# Nanobody edits against an Apple domain-containing protein

The target is an Apple domain-containing protein from Friedmanniomyces endolithicus.

Target sequence: MSPATATTTGGLLLNYTAAVPTSVSTVALDCPDQDQKIYTTGHNQTFVLSCYRGLQGGDFATIVAYSYADCIEACSSYNSWTGNKTGCSGIQFTNTMGATYKDYQGNCWMKNLGYSGKHGEEGGIAATLGLNSMV

Starting nanobody, numbered sequentially along the chain: QVQLVESGGGLVQAGGSLRLSCAASGFTSSIASMWWYRQAPGKEREWVAAIRVRDGRTWYADSVKGRFTISRDNAKNTVYLQMNSLKPEDTAVYYCNVLRRLSSTRARYYWGQGTQVTVSA

A model of the two together, with the target as the first chain:
């Protein structure tokens, strides 16, 4: 058990340990209704949603998110903060919080352009950056 | 109805060149972006290059910058990948991927079947 309390330095959390989501087993996906929908982030980036899918490869960060929207917003915020509009180009989100956290330390995988394809993921939703071609 | 047809793969010696093509039919004027990916045996599929249709801006994976060029023929709805200075590590199945806008609120990705590129030492 880490004794360290999370600290903030320049927008990065150092020595942060997220609370284990032991009381939340699943969250909503709003699927299949969200499939093929375009999600526009607060940073004006567009992502294409794919219900019941994950993304193969390209992982550069895993976080805990309590909605697929928050997972996508984290990806877009990374792009805004780093100034690299394609640094985070996709996410994979799973709605199985407690079990997923124990295995992977998070339920939201942020992907660079190196993600390859989609695979079936019963409790999952993927979102992939549209490279602003949607506008 | 909607189809992606890849071609141009084959066997080539290291240092050689190949040009891959991906012809998109049934898409009309709804294509938003076009992409190339590759997958080597036993490895995860990886992104190679992308082109945005609106303005022609291109992006490349670091492993191919300066050697590969993505381009597009608007009249034919075809994307190309010119591969120069090929290396054995470029050996992979190369996949075309197209993002199509379905409506103001919906879009979908389409994938080709892939074309094999083999680079011999």

All structures and effects described here are computational predictions, not measurements.

## 1. Binder positions 32 and 50

The predicted effect on affinity of Ala32 to Pro in CDR1, with Ala50 to Pro in CDR2, is detrimental. Neither this mutant nor the parent (the best design so far, here the starting nanobody) docks reliably. Proline restricts the backbone and removes an amide hydrogen, which may disturb either segment.

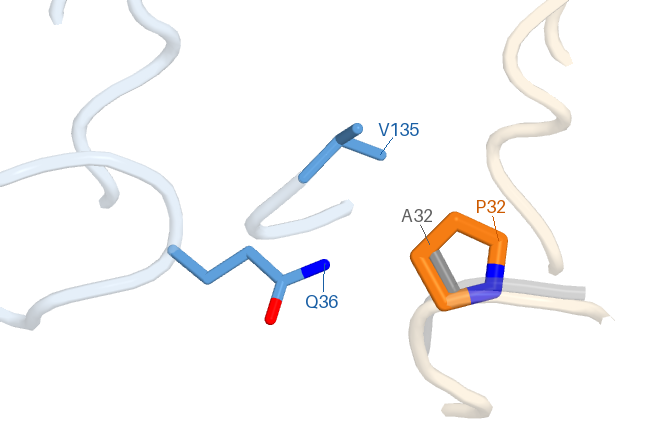
Ala32 to Pro near target Gln36 and Val135, with the old binder overlaid on the new pose, the old side chain gray, the new one orange and target residues blue. The close-ups each come from a single predicted structure, whose polar contacts are dashed; the text goes by what most predictions agree on, which may be fewer bonds.

## 2. Binder positions 52, 103 and 106

For Arg52 to Pro in CDR2, with Ser103 to Asn and Arg106 to Phe in CDR3, binding is expected to fall. Two positive charges give way to nonpolar rings, but without a dependable pose the decline cannot be traced to any contact.

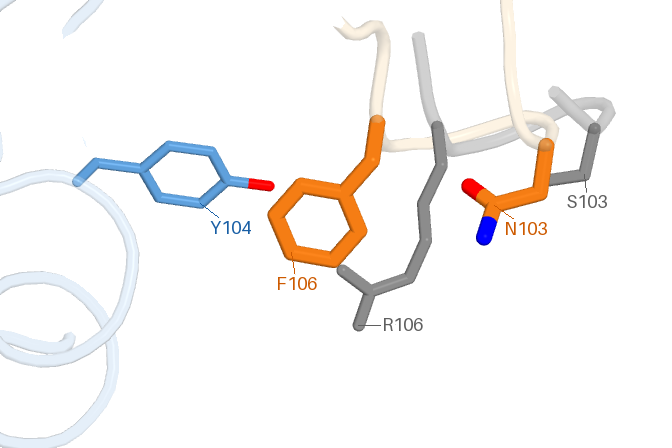
Arg106 to Phe and Ser103 to Asn with target Tyr104, the old binder overlaid on the new pose.

## 3. Binder positions 106 and 109

As a result of Arg106 to Gly and Tyr109 to His, both in CDR3, predicted affinity decreases. The loop loses a long charged side chain and some aromatic surface. Its placement on the target remains uncertain, and the parent is kept.

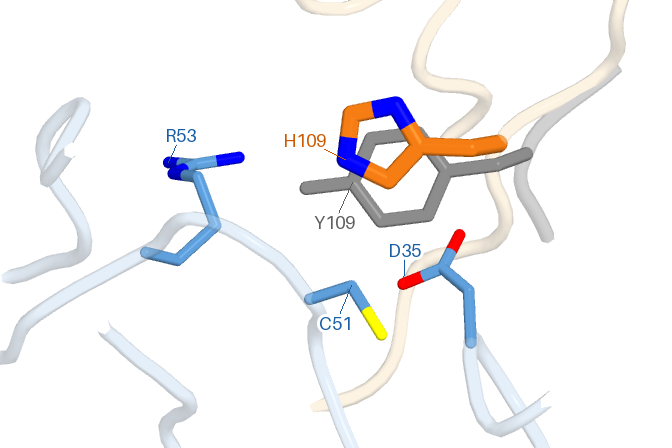
Tyr109 to His with target Asp35, Cys51 and Arg53, the old binder overlaid on the new pose.

## 4. Binder positions 33, 52 and 104

Carrying Ser33 to Gly in CDR1, Arg52 to Lys in CDR2 and Ser104 to Asp in CDR3, the binder forms a weaker modelled interaction than the parent. The edits remove a hydroxyl, exchange one cation for another and add an acid. No trustworthy interface emerges to explain the result.

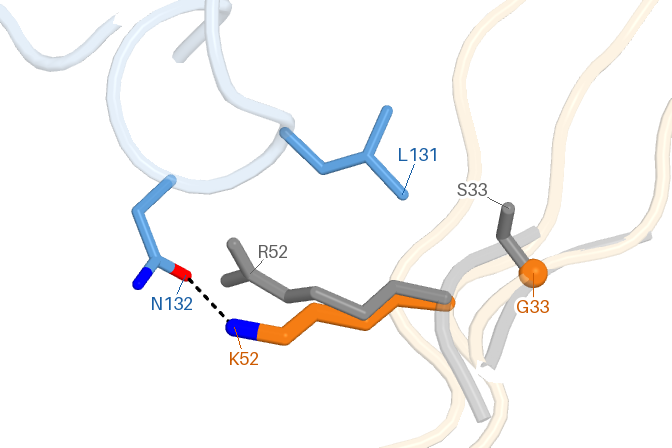
Arg52 to Lys and Ser33 to Gly with target Leu131 and Asn132, the old binder overlaid on the new pose.

## 5. Binder positions 35 and 105

The computed effect of Trp35 to Phe in CDR1 and Thr105 to Val in CDR3 on binding is negative. Both edits remove a side-chain hydrogen-bonding group while keeping a related shape. Whether that matters is unclear, since docking is still unresolved.

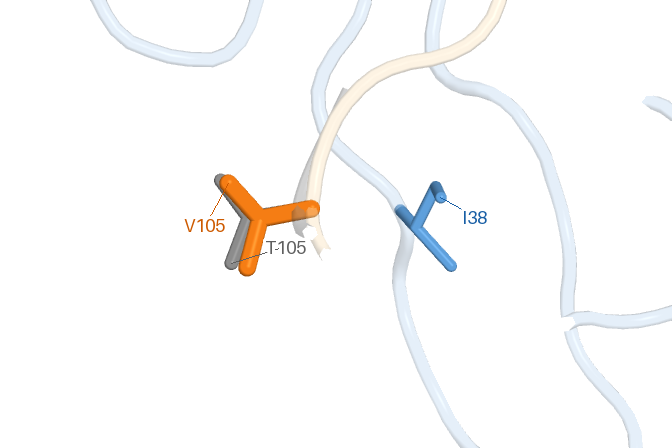
Thr105 to Val with target Ile38.

## 6. Binder position 33

For the Ser33 to Pro mutant, the interface is predicted to bind worse. This lone CDR1 edit removes both the hydroxyl and the backbone amide hydrogen, though no reliable contacts show whether either is missed. The starting nanobody remains the parent.

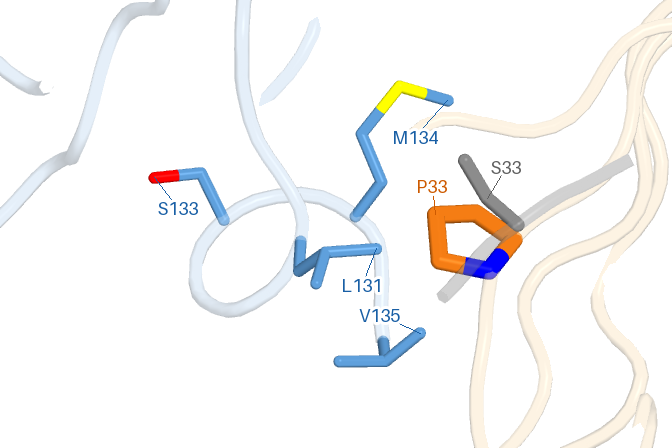
Ser33 to Pro with target Leu131, Ser133, Met134 and Val135.

## 7. Binder position 32

The predicted effect on affinity of Ala32 to Trp in CDR1 is strongly beneficial. The binder now takes a defined pose, with Trp32 resting against target strand residues Ile38 and Thr46 and loop residue Asn132. The broad indole ring plausibly bridges surfaces that a methyl group cannot span, anchoring the binder. This mutant becomes the parent.

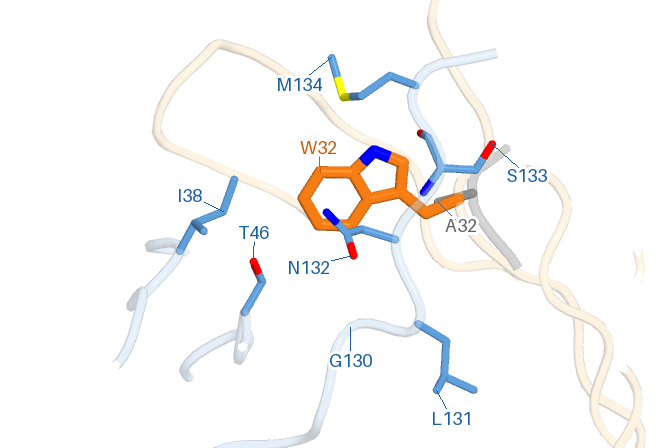
Ala32 to Trp with target Ile38, Thr46 and Gly130 through Met134.

## 8. Binder positions 30, 106 and 107

For Ser30 to Ile in CDR1, with Arg106 to Pro and Ala107 to Met in CDR3, binding is expected to fall sharply. In the parent, Ser30 has no consistent target contact. Arg106 hydrogen-bonds to the backbone of target Asp33 and Asp35 and lies along Gln36 and Lys37, despite sharing the lysine's charge. Binder Ala107 pairs backbone to backbone with target Gln36 and fits against Ile38 and Val48.

The mutant loses the defined pose. Proline cannot donate arginine's hydrogen bonds and methionine may crowd the strands, but these effects are not separated.

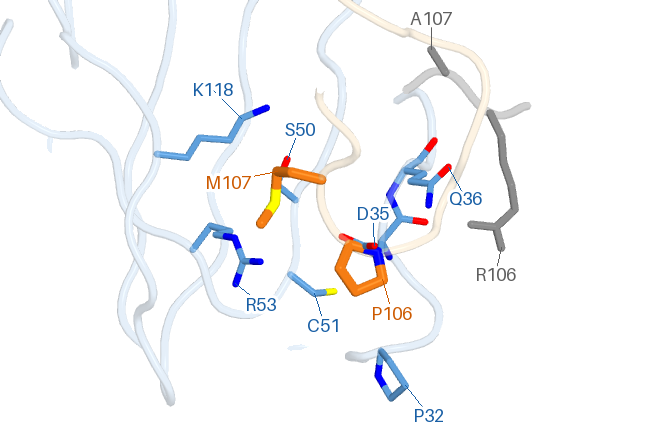
Ala107 to Met and Arg106 to Pro, overlaid on the earlier pose, with target residues including Asp35, Gln36, Arg53 and Lys118.

## 9. Binder position 108

As a result of Arg108 to Lys in CDR3, predicted affinity holds about level. Both side chains lie against target Gln36, suggesting that either long, flexible cation serves here. The parent retains Arg108.

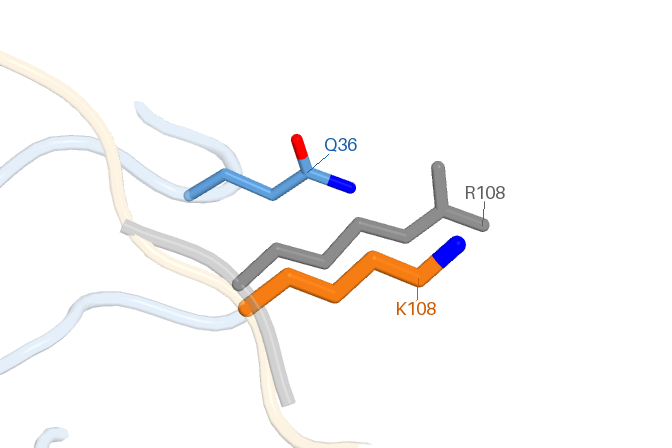
Arg108 to Lys with target Gln36.

## 10. Binder position 55

Carrying Asp55 to His in CDR2, the binder forms a weaker computed interaction than the parent. Neither residue touches the target consistently, so direct contacts do not explain the loss. The aspartate, which is kept, may help organize its own loop.

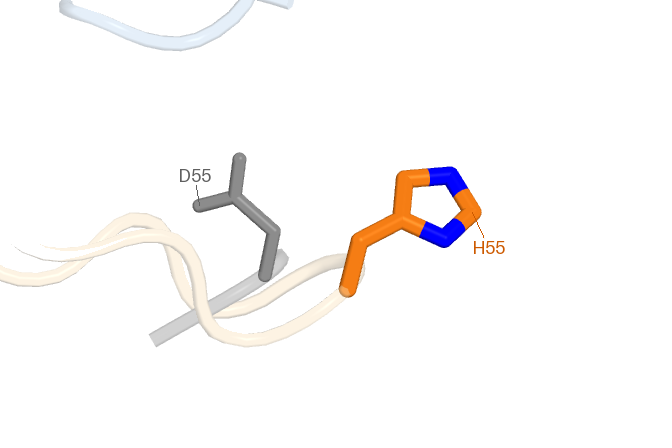
Asp55 to His, with no target residue near enough to be drawn.

## 11. Binder position 109

The modelled effect of Tyr109 to Arg in CDR3 on binding is strongly negative. The parent's tyrosine covers target Val48 and Thr128 and hydrogen-bonds to the threonine, whereas the mutant has no settled placement. This strand surface appears to suit an aromatic ring with a polar tip better than a flexible cation.

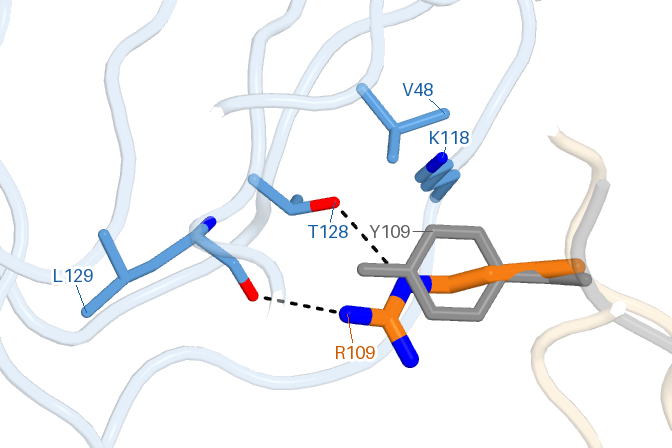
Tyr109 to Arg with target Val48, Lys118, Thr128 and Leu129.

## 12. Binder positions 33, 102 and 109

For the mutant combining Ser33 to Leu in CDR1 with Leu102 to Tyr and Tyr109 to Leu in CDR3, the interface is predicted to bind far worse. In the parent, Ser33 hydrogen-bonds to the backbone of target Gly130 and contacts Leu131, while binder Leu102 only grazes target Gln36. Leucine side chains cannot reproduce the hydrogen bonding of binder Ser33 or Tyr109. That may explain why docking becomes unreliable, although no edit is isolated.

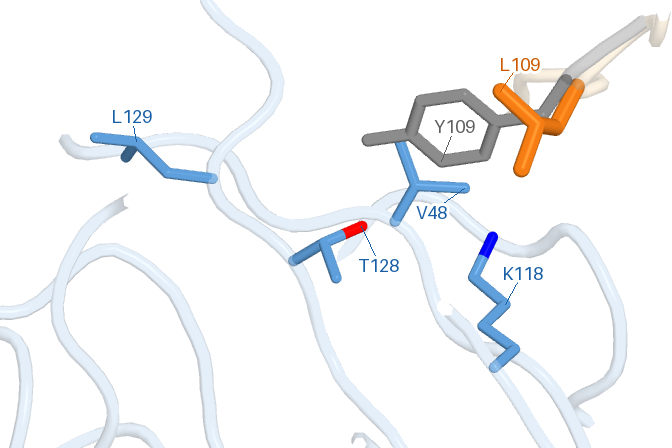
Tyr109 to Leu, overlaid on the earlier pose, with target Val48, Lys118, Thr128 and Leu129.

## 13. Binder positions 31, 52 and 103

The predicted effect on affinity of Ile31 to Val in CDR1, Arg52 to Leu in CDR2 and Ser103 to Trp in CDR3 is strongly detrimental. In the parent, Ile31 makes no lasting target contact, Arg52 rests on target Leu131 and Asn132, and binder Ser103 brushes target Ile38. The mutant yields no credible pose. A branched leucine may fit the target loop poorly, or tryptophan may be too bulky beside the strand.

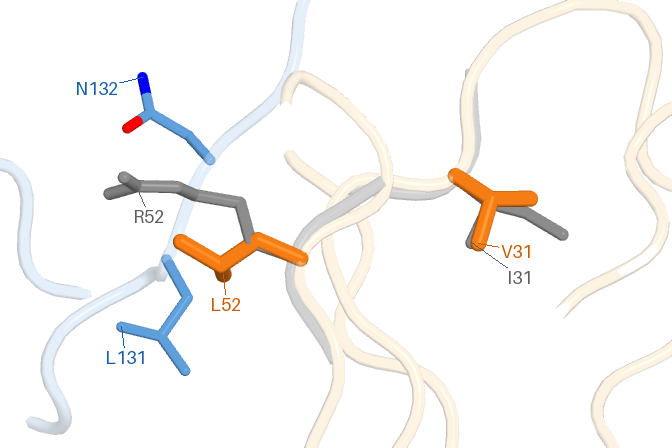
Arg52 to Leu and Ile31 to Val, overlaid on the earlier pose, with target Leu131 and Asn132.

## 14. Binder positions 57, 102 and 105

For Arg57 to Tyr in CDR2, with Leu102 to Ile and Thr105 to Asp in CDR3, binding is expected to rise. Tyr57 reaches target Val135, where arginine had no steady partner. Binder Ile102 skims target Gln36 as leucine did, and binder Asp105 preserves the main-chain hydrogen bond with target Ile38. The unedited binder Arg108 also gains a hydrogen bond to target Gln36.

The new nonpolar contact is a plausible contributor, but credit belongs to the combination. All three edits pass into the new parent.

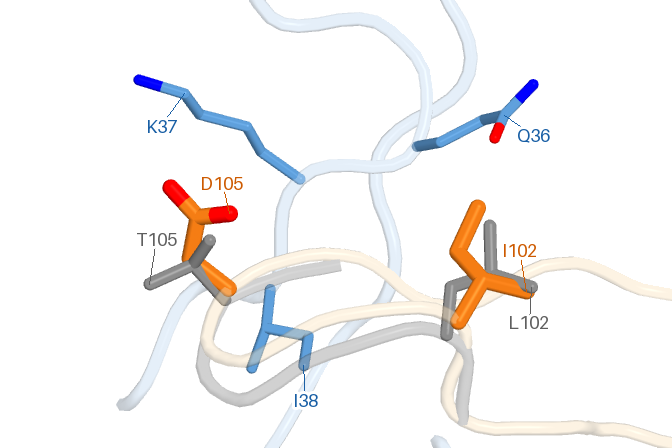
Thr105 to Asp and Leu102 to Ile with target Gln36, Lys37 and Ile38.

## 15. Binder position 55

As a result of Asp55 to His in the updated parent, predicted affinity decreases steeply. The aspartate still has no regular target partner, yet replacing it leaves the binder's placement uncertain. This again points to an indirect effect, perhaps on the shape or charge balance of CDR2.

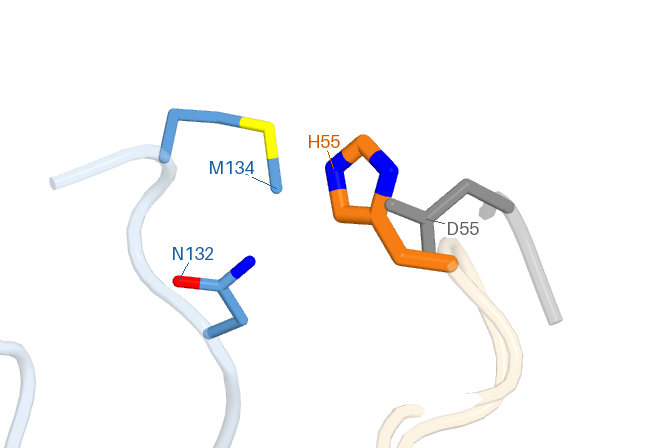
Asp55 to His with target Asn132 and Met134.

## 16. Binder positions 55 and 108

Carrying Asp55 to His and Arg108 to Lys, the binder forms a far weaker modelled interaction than the parent. The parent's Arg108 both contacts and hydrogen-bonds to target Gln36, while the mutant cannot be placed reliably. Since His55 alone produces a large loss, the lysine need not be responsible, but it offers no rescue.

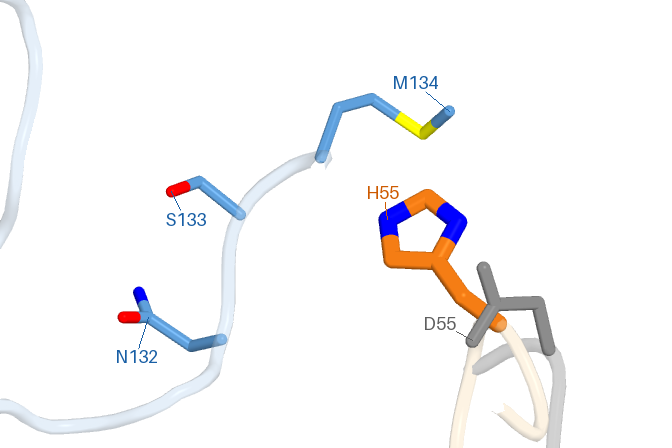
Asp55 to His, overlaid on the earlier pose, with target Asn132, Ser133 and Met134.

## 17. Binder positions 52 and 55

The computed effect of Arg52 to Gly and Asp55 to His on binding is positive. Arg52 lay across target Leu131, Asn132 and Met134, whereas glycine makes only marginal contact with Leu131. Binder His55 now hydrogen-bonds to the backbone of target Leu131 and sits against Ser133 and Met134. Binder Arg54 loses its hydrogen bond to the backbone of target Asn132.

Because His55 is unfavorable in the same parent with Arg52 present, removing the arginine probably gives the imidazole room to reach the target loop. Gly52 alone is untested. Both edits are carried forward.

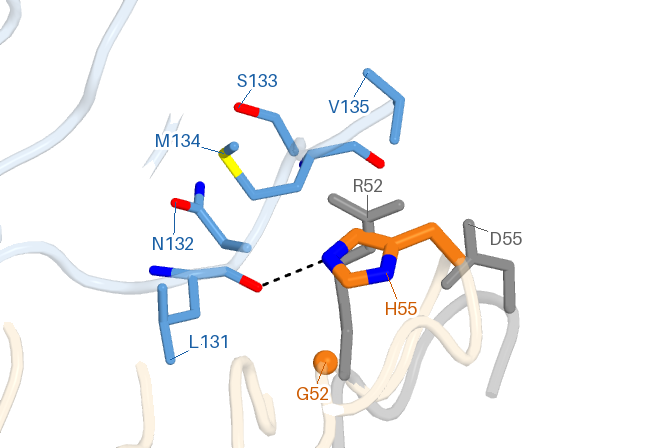
Arg52 to Gly and Asp55 to His with target Leu131 through Val135.

## 18. Binder positions 32 and 105

For the mutant with Trp32 to Asn in CDR1 and Asp105 to Trp in CDR3, the interface is predicted to bind far worse, and the defined pose disappears. Asparagine is unlikely to match the indole's coverage of target Ile38, Thr46 and Asn132, consistent with the gain in mutant 7. Binder Trp105 might also disturb the backbone pairing with target Ile38, so the loss cannot be assigned to one edit.

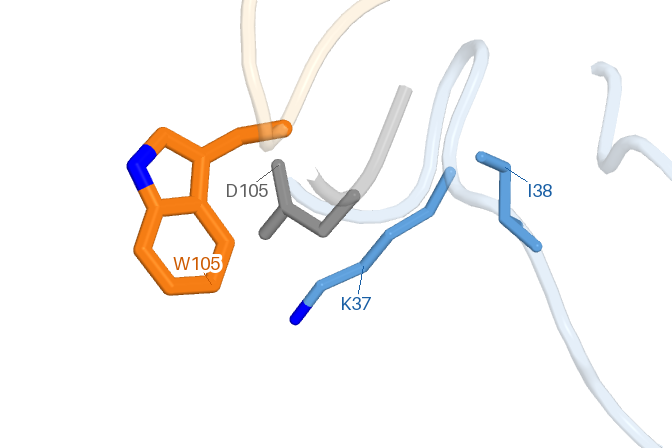
Asp105 to Trp, overlaid on the earlier pose, with target Lys37 and Ile38.

## The best design and what the target favors

Mutant 17 is the best design, with a confidently modelled interface and far better predicted binding than the starting nanobody. Its retained edits give Trp32, Gly52, His55, Tyr57, Ile102 and Asp105.

Final sequence: QVQLVESGGGLVQAGGSLRLSCAASGFTSSIWSMWWYRQAPGKEREWVAAIGVRHGYTWYADSVKGRFTISRDNAKNTVYLQMNSLKPEDTAVYYCNVLRRISSDRARYYWGQGTQVTVSA

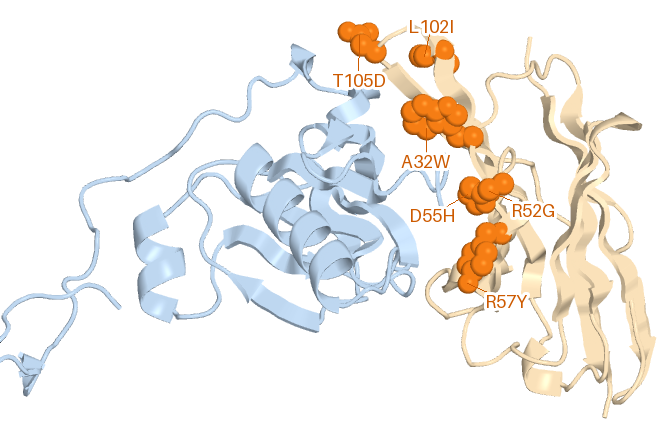
The whole final complex, with the target pale blue, the binder pale orange and side chains that differ from the start as orange spheres.

The predictions most clearly favor a large aromatic at binder position 32, spanning target Ile38, Thr46 and Asn132. In CDR3 they favor backbone pairing from positions 105 and 107 to target Ile38 and Gln36, with a small side chain at 107. Binder Arg106 supplies hydrogen bonds to the backbone of target Asp33 and Asp35, and binder Tyr109 provides a ring for target Val48 and a hydrogen bond to Thr128. Position 108 accepts arginine or, in the one isolated comparison, lysine.

Along the target's C-terminal loop, the favored arrangement has a small hydrogen-bonding residue at binder position 33, glycine at 52 together with histidine at 55, and tyrosine at 57. Unchanged binder residues complete the interface: Trp35, Trp47 and Trp59 meet target Leu113, with Trp35 and Trp59 also reaching target Leu131. Binder Leu99 contacts target Val48 and Gly130, while binder Glu44 and Trp59 hydrogen-bond to target Gln56 and Thr86, respectively.

The predictions disfavor arginine at binder position 109 and histidine at 55 while Arg52 remains. With less certainty, because the evidence comes from combined edits or unresolved poses, they also argue against shrinking Trp32, replacing Ser33 or Arg106, putting proline in the binding loops, and adding bulk at positions 103, 105 or 107.